# Side-chain substitutions in a minibinder against *Cryobacterium* inorganic pyrophosphatase

The chosen site on inorganic pyrophosphatase from *Cryobacterium* poses a problem of mixed chemistry. Exposed hydrophobic side chains lie beside carboxylates and the polar backbone of a loop, so a binder must cover the former while leaving the latter either solvated or paired. All structures and outcomes described here are model predictions, not experimental results.

Target sequence: MTILDVTVEIPRGSRNKYSVDHLTGRIRLDRTLLTEMVYPADSGFIENTLGRDGEPLNALVLLEEPTYPGVGISVRPVGVFRMQNEHGPEVKLICVPVADPRWEHVTEITDVAEYTRDGIRHFFEHYKDLEPGRFVIVEGFGERLEAERLVSTAMHAYRSHDSYEN

Starting binder sequence: GYYEMDEEDKKLQKELLELFRKNGFTEELVKLLRELLEEYEKQGEKKAAMVKVLRKMIGAYERQKAQ

A model of the two together, with the target as the first chain:
């Protein structure tokens, strides 16, 4: 079982895009969405990962109750959501909490309710529609094994980079 | 129903996105996007995925231009 540490940046229900300043740990407001749409899940980054863009991998955490910016959560991946934006390819790992037995039966992306998957797709497809020069092209969902491979690669990249510098 | 993008359209999408990332919204790219949109709209529902991509990029440009 793959267990990941996610730091939440944006809680479900937020119109604000928060981010963590990785040098100071300070929470910053990046921008407020121009639409009335709100985040469909807690969004954050996966600790100890290094993606191809030089940033940590991102995650959406499915929770019964939203958390707060800066909260750490132990999670396990169940799938991946892929899209393209103005900066290139982007992925978000779809994760569930390890410590909540209400999610114990969700082990694969197809175990996530269809309306939840549709909500994620709809939000990311449209949330930038009013923003100048920005766009999102949704590619779809992938399975847990694909998510686990992405994480394995990103954790290895992180350790290799961090080991060299230490 | 809905249709997934075929391999030729996926390749075209990738090329359009690469042109955008390299140079932004140039006059040449915007003209190409508009011409492609006209062609793909004529092909009906089976090209709806590519039409959506083209409209999203053109929309982003038009909002940028309005500023």

The binder has 67 residues, so all higher numbers belong to the target. Its first helix places Leu17 and Phe20 against target Phe135, and its third adds Met57 and Ala60 to that patch and Val53 against Ile137. Binder Lys52 and Lys56 form salt bridges with Glu125 and Asp129, respectively, while Arg63 hydrogen-bonds to the backbone of Asp129 and Glu131.

Each mutant is compared with the parent sequence, the best design up to that point, which changes only when a mutant improves on it.

## Leu17Ile/Gln64Glu

The prediction for Leu17Ile/Gln64Glu is that binding goes down. Isoleucine, branched closer to the backbone, keeps the contacts of Leu17 with target Gln84 and Ile137 but loses Phe135. On the third helix, Glu64 only grazes Pro132 and Gly133, against which glutamine rests. Either loss could be responsible.

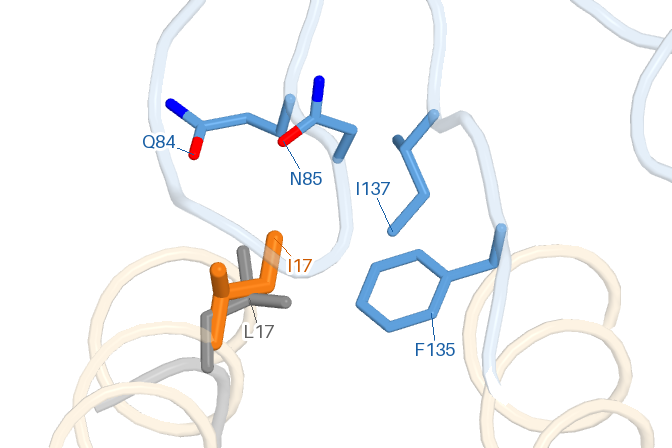
Leu17Ile beside Gln84, Phe135 and Ile137, with the old side chain in gray, the new one in orange and target residues in blue. Only one of the repeated predictions is pictured each time, with dashes for its possible hydrogen bonds; the text goes by what most predictions agree on, which may be fewer bonds.

## Gln13Glu/Leu17Asn

Gln13Glu/Leu17Asn brings a probable severe impairment, and no reliable complex is modelled. Asparagine puts a short polar amide where leucine covers target Phe135 and Ile137. Gln13, also on the first helix, is peripheral, but a carboxylate there could repel Glu139.

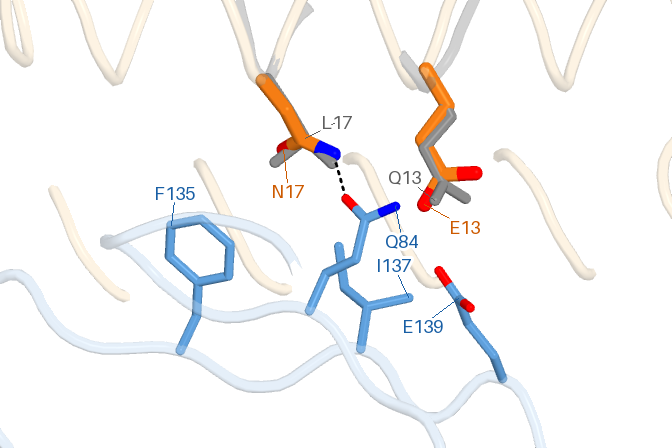
Gln13Glu/Leu17Asn with target Gln84, Phe135, Ile137 and Glu139.

## Phe20Tyr/Phe25Tyr

The Phe20Tyr/Phe25Tyr mutant shows poorer predicted binding. Tyr20 retains the packing against target Glu86 and Phe135, while loop residue 25 trades a glancing contact with Gly133 for one with Phe135. Binder Arg63 also stops packing against Asp129, but these small shifts do not clearly explain the decline.

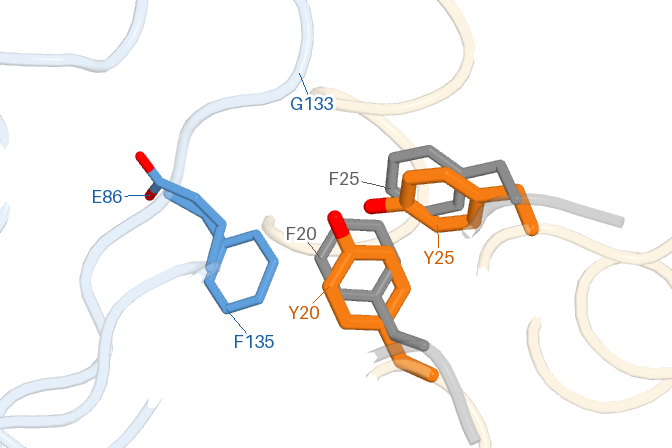
Phe20Tyr/Phe25Tyr with target Glu86, Gly133 and Phe135.

## Leu17Ile/Phe20His

For Leu17Ile/Phe20His, computed binding is essentially flat. Ile17 again loses target Phe135, and Arg63 loses its packing against Asp129. His20 preserves the contacts of phenylalanine and adds a hydrogen bond to the Glu86 backbone, so gains and losses may cancel. The parent sequence is retained.

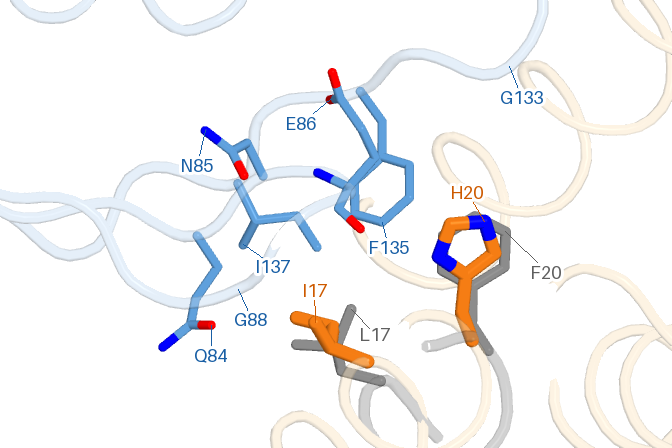
Leu17Ile/Phe20His with target Gln84, Glu86, Phe135 and Ile137.

## Phe25Met/Ala60Gly

A large loss of binding is probable with Phe25Met/Ala60Gly, which has no dependable placement on the target. Phe25 only brushes target Gly133, whereas Ala60 lies against Gly133 and Phe135 and forms a main-chain hydrogen bond with the former. Glycine removes the packing methyl group and may loosen the helix, although an effect of Met25 cannot be excluded.

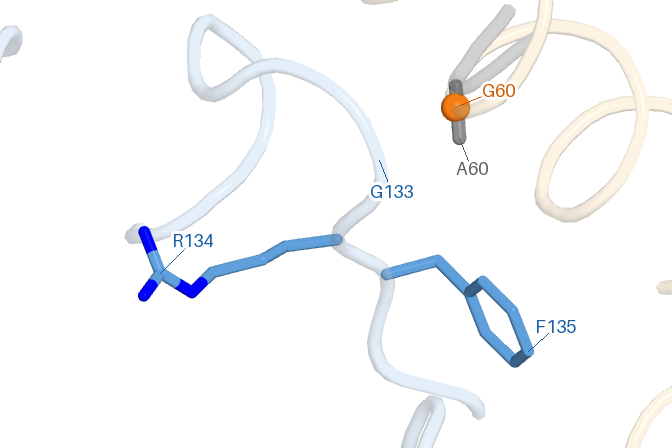
Ala60Gly with target Gly133, Arg134 and Phe135.

## Ala60Gln/Arg63Val

The Ala60Gln/Arg63Val mutant is predicted to bind far more poorly, and its orientation is unresolved. Glutamine may be too large where the two backbones approach so closely. Valine can neither reproduce the hydrogen bonds of Arg63 to target Asp129 and Glu131 nor match its reach along Leu130 and Pro132.

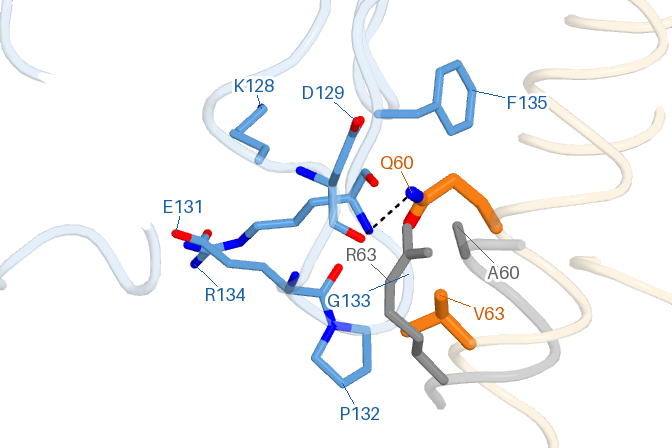
Ala60Gln/Arg63Val with the target segment from Lys128 to Phe135.

## Phe20Arg/Arg63Gln

With Phe20Arg/Arg63Gln, predicted binding is sharply down and no credible complex emerges. Arg20 replaces the ring against target Phe135 with a flexible, charged chain, and nearby Glu86 apparently offers too little compensation. Gln63 can donate hydrogen bonds, but it is shorter than arginine and uncharged.

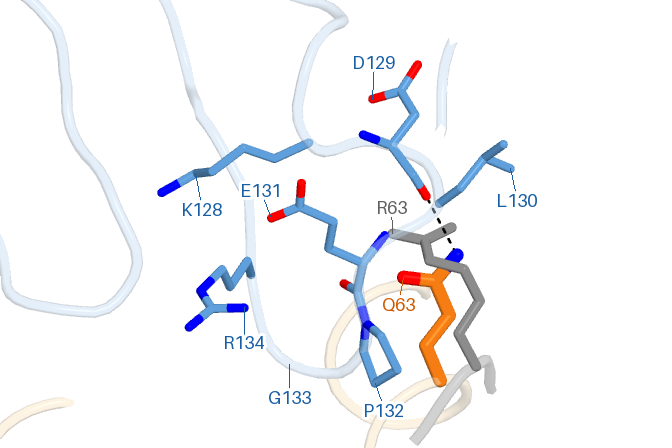
Arg63Gln with target Asp129, Leu130, Glu131 and Pro132.

## Leu17Lys/Gln67Leu

Leu17Lys/Gln67Leu is a probable major impairment, leaving the binding mode undefined. Lysine brings a charge to the hydrophobic surface of target Phe135 and Ile137, where desolvation would be costly. This seems a likelier cause than the change at the binder's terminal Gln67, which contacts only Pro132.

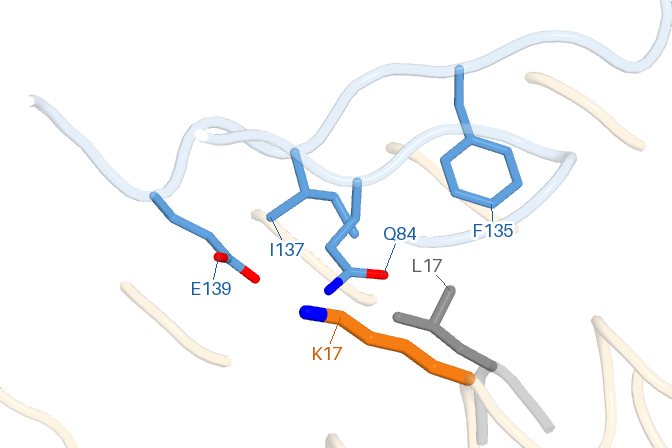
Leu17Lys with target Gln84, Phe135, Ile137 and Glu139.

## Met57Asn/Arg63Leu

The Met57Asn/Arg63Leu mutant shows much weaker computed binding and no trustworthy pose. Asparagine is shorter and more polar than the methionine that covers target Phe135. Leucine might still meet Pro132, but its side chain offers no hydrogen bonds to the loop.

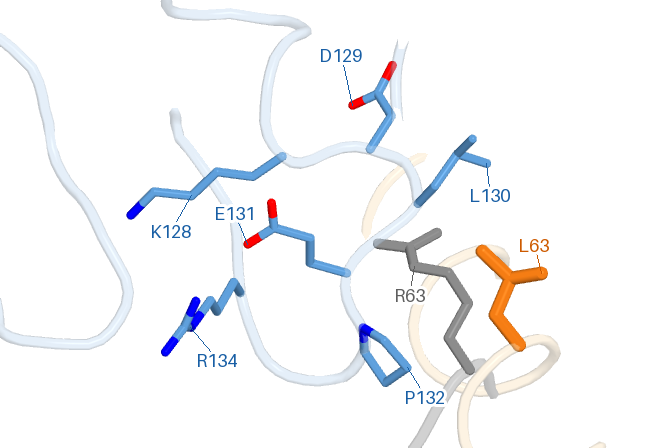
Arg63Leu with target Asp129, Leu130, Glu131 and Pro132.

## Lys56Arg/Arg63Ala

For Lys56Arg/Arg63Ala, expected binding falls steeply, and the model cannot place the binder reliably. Lys56 pairs with target Asp129 and hydrogen-bonds to the backbone of Glu125 and Val136; arginine keeps the charge but changes the geometry. Because Ala63 simultaneously removes most of a well-connected side chain, tolerance for Arg56 remains unknown.

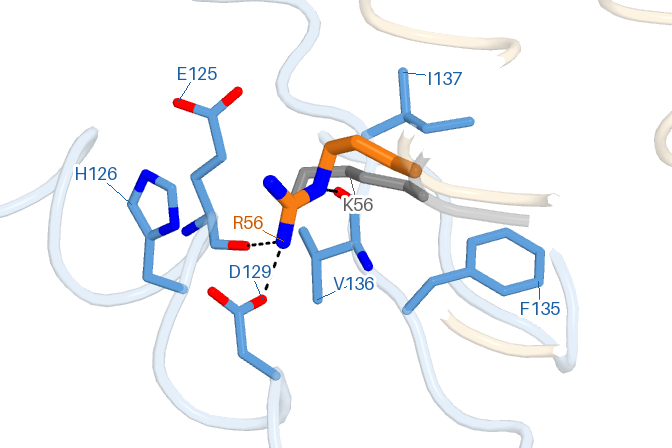
Lys56Arg with target Glu125, Asp129 and Val136.

## Val53Glu/Lys56Met

Val53Glu/Lys56Met probably impairs binding heavily, and no convincing interface is obtained. Glu53 introduces a carboxylate where valine meets target Ile137. Methionine resembles lysine in shape but lacks the ammonium group that engages Asp129 and the backbone. Together they also make this face more negative, plausibly a poor match for an acidic site.

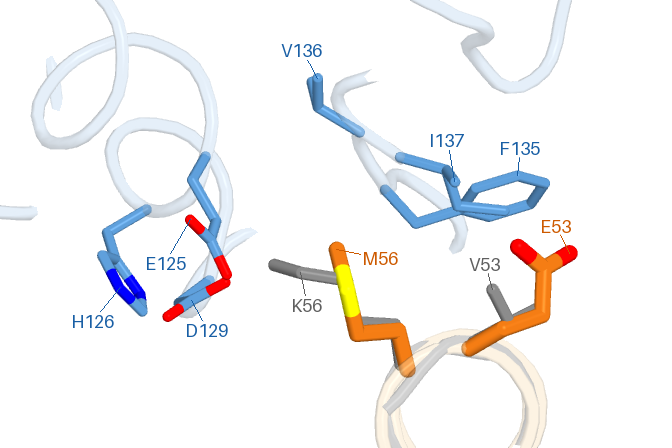
Val53Glu/Lys56Met, laid onto the parent's pose, with target Glu125, Asp129, Val136 and Ile137.

## Tyr3Met/Phe20His

The Tyr3Met/Phe20His mutant shows better predicted binding and becomes the parent sequence. Residue 3, in the N-terminal loop, makes no persistent target contact before or after. His20 packs against Glu86 and Phe135 as phenylalanine does, this time without the backbone hydrogen bond. A polar ring may suit this boundary between acidic and aromatic residues, but the contacts neither explain the gain nor assign it to one mutation.

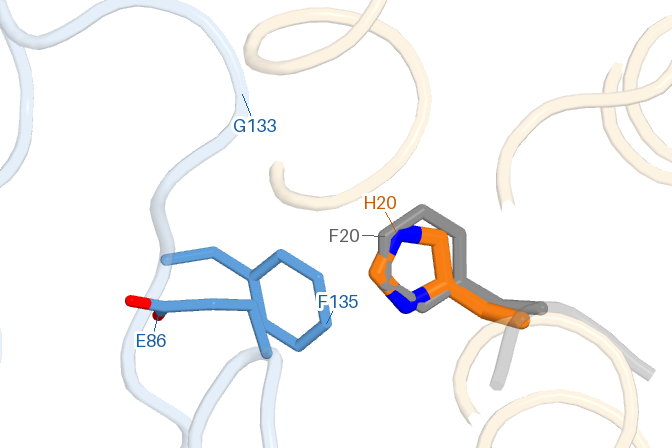
Phe20His with target Glu86, Gly133 and Phe135.

## Met57Glu/Arg63Val

Against the new parent, Met57Glu/Arg63Val sends predicted binding far down, with no well-defined complex. Glutamate substitutes a charge for the nonpolar contact with target Phe135, and valine again forfeits the hydrogen bonds to the backbone of Asp129 and Glu131.

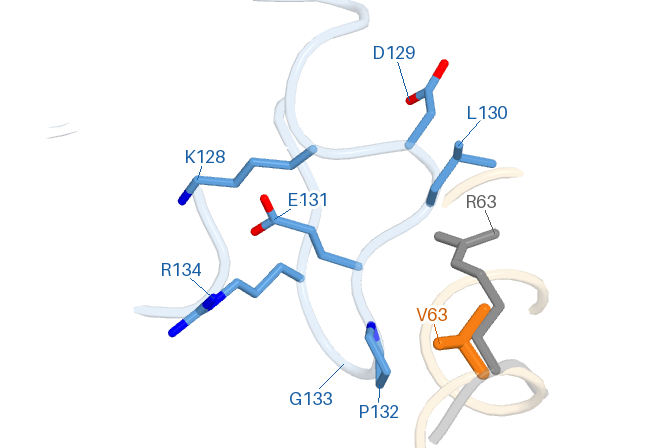
Arg63Val, laid onto the parent's pose, with target Asp129, Leu130, Glu131 and Pro132.

## Gln13Ala/Lys65Ala

Gln13Ala/Lys65Ala is a probable improvement and is carried forward as the parent sequence. Neither alanine steadily touches the target, and only a faint contact of Gln13 with Ile137 is given up. The gains appear elsewhere, as binder Tyr2 settles against Ile137 and Glu139, and Met3 against Glu139. Shortening residue 13 may make room for the N-terminus, and alanine may stabilize either helix, but the two mutations are not tested separately.

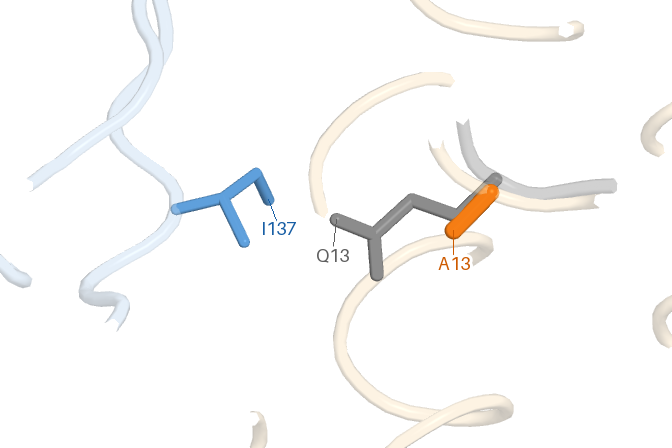
Gln13Ala with target Ile137.

## Val53Leu/Gln64Thr

The Val53Leu/Gln64Thr mutant shows weaker modelled binding. Leu53 still meets target Ile137, while Thr64 exchanges the packing of glutamine on Pro132 and Gly133 for a hydrogen bond to the Gly133 backbone. That bond may not repay the lost coverage, or leucine may fit less well than valine.

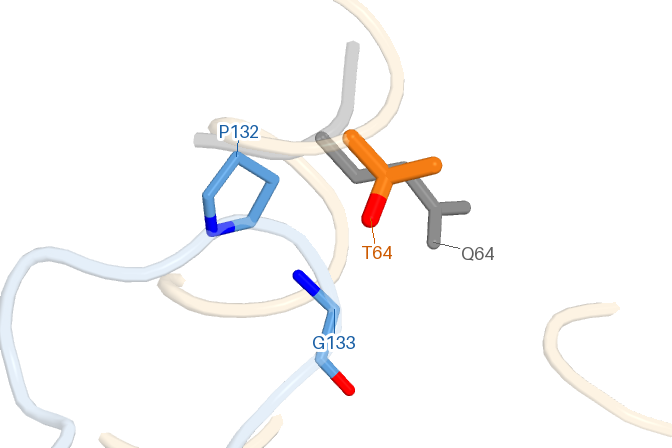
Gln64Thr with target Pro132 and Gly133.

## Met3Val/Phe25His

With Met3Val/Phe25His, predicted binding is down. The shorter valine scarcely reaches target Glu139, against which methionine packs, and His25 loses the light contacts of phenylalanine with Gly133 and Phe135. Both changes thin the rim of the interface, which may account for the result.

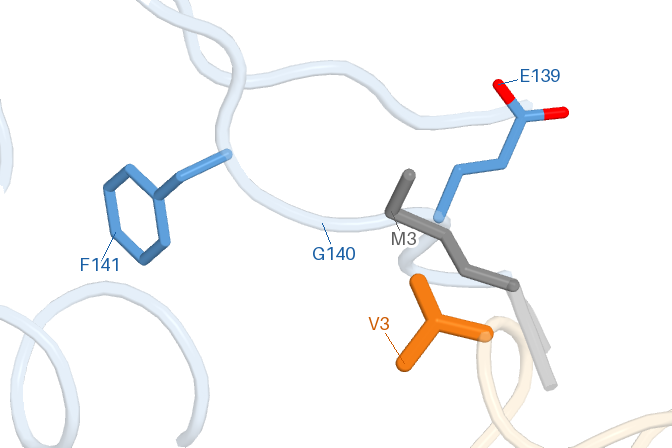
Met3Val with target Glu139, Gly140 and Phe141.

## Arg21Leu/Arg63Trp

Arg21Leu/Arg63Trp is expected to impair binding greatly. On the first helix, Leu21 keeps the contact with target His87 and adds Gly88, and binder Tyr2 gains Val138. Trp63 lies against Pro132 and Gly133 but loses the hydrogen bonds that arginine makes in this parent to the backbone of Asp129, Glu131 and Arg134.

The Lys56 salt bridge to Asp129, the Met57 contact with Phe135 and the Ala60 hydrogen bond to Gly133 also disappear. This pattern suggests that the bulky indole displaces the third helix.

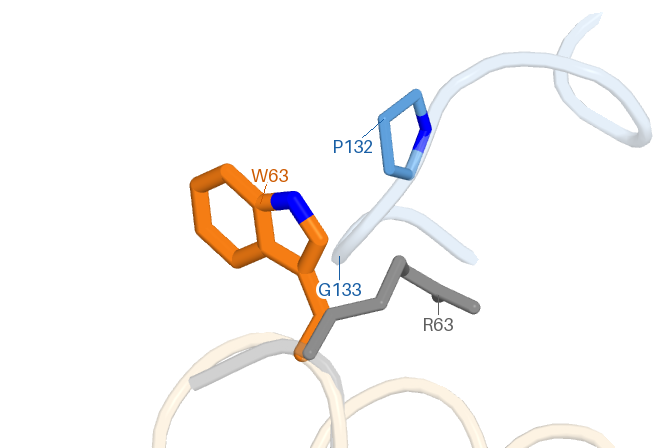
Arg63Trp with target Pro132 and Gly133, the parent binder laid onto the new pose.

## Tyr2Lys/Leu17Asn

The Tyr2Lys/Leu17Asn mutant shows far poorer predicted binding. Lys2 loses the contacts of tyrosine with target Ile137 and Glu139, despite its complementary charge. Asn17 still touches Phe135 and hydrogen-bonds to Gln84 and the Asn85 backbone, but packing is lost between binder Met3 and Glu139, Arg63 and Asp129, and Gln64 and Pro132. The new polar bonds apparently cannot offset these losses.

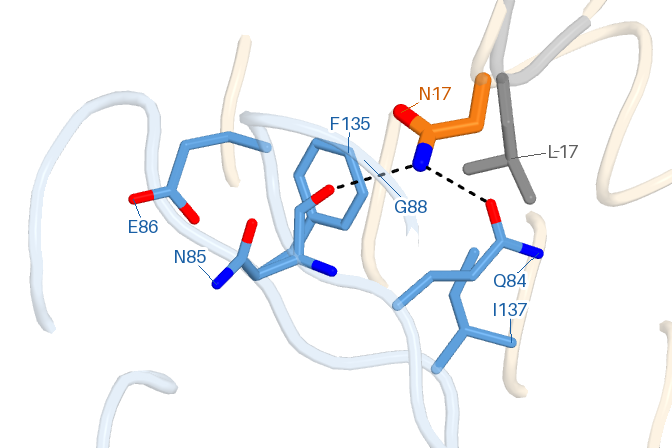
Leu17Asn with target Gln84, Asn85, Phe135 and Ile137.

## The resulting design

The best design carries Tyr3Met/Gln13Ala/Phe20His/Lys65Ala. It is predicted to bind far better than the starting sequence, through a confidently modelled interface.

Final binder sequence: GYMEMDEEDKKLAKELLELHRKNGFTEELVKLLRELLEEYEKQGEKKAAMVKVLRKMIGAYERQAAQ

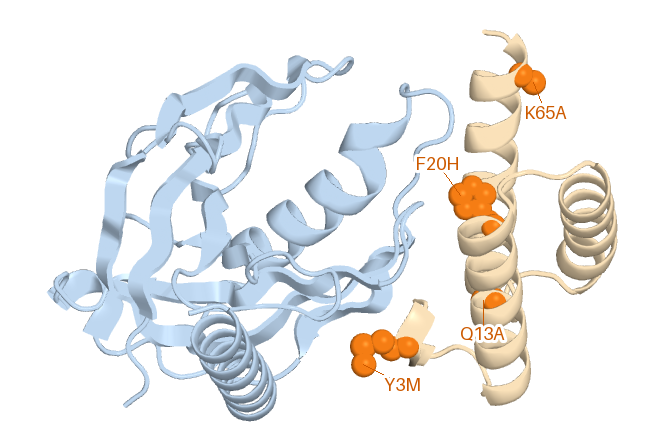
The final complex, with the target in pale blue, the binder in pale orange and side chains that differ from the start as orange spheres.

## What the target asks of a binder

Since every mutant carries paired mutations, the preferences at individual positions are inferences. Around target Phe135, the predictions favor nonpolar leucine and methionine at binder positions 17 and 57, a compact alanine at 60, and a ring such as histidine at 20. Target Ile137 is best served by Val53 and Tyr2, with Tyr2 and Met3 extending the interface to Glu139. Alanines at 13 and 65 accompany this extension without contacting the target themselves.

The acidic helix and adjoining loop favor long, cationic hydrogen-bond donors: binder Lys52 for Glu125, Lys56 for Asp129, and Arg63 for the backbone of Asp129, Glu131 and Arg134. Every mutant lacking Arg63 is predicted to bind far more weakly, whatever its second mutation. Gln64 completes the coverage of target Pro132 and Gly133.

The predictions disfavor charged or small polar side chains at binder positions 17, 53 and 57, glycine or added bulk at 60, and loss of the positive charge at 56 or 63. They also argue against accepting a new hydrogen bond at the expense of established packing.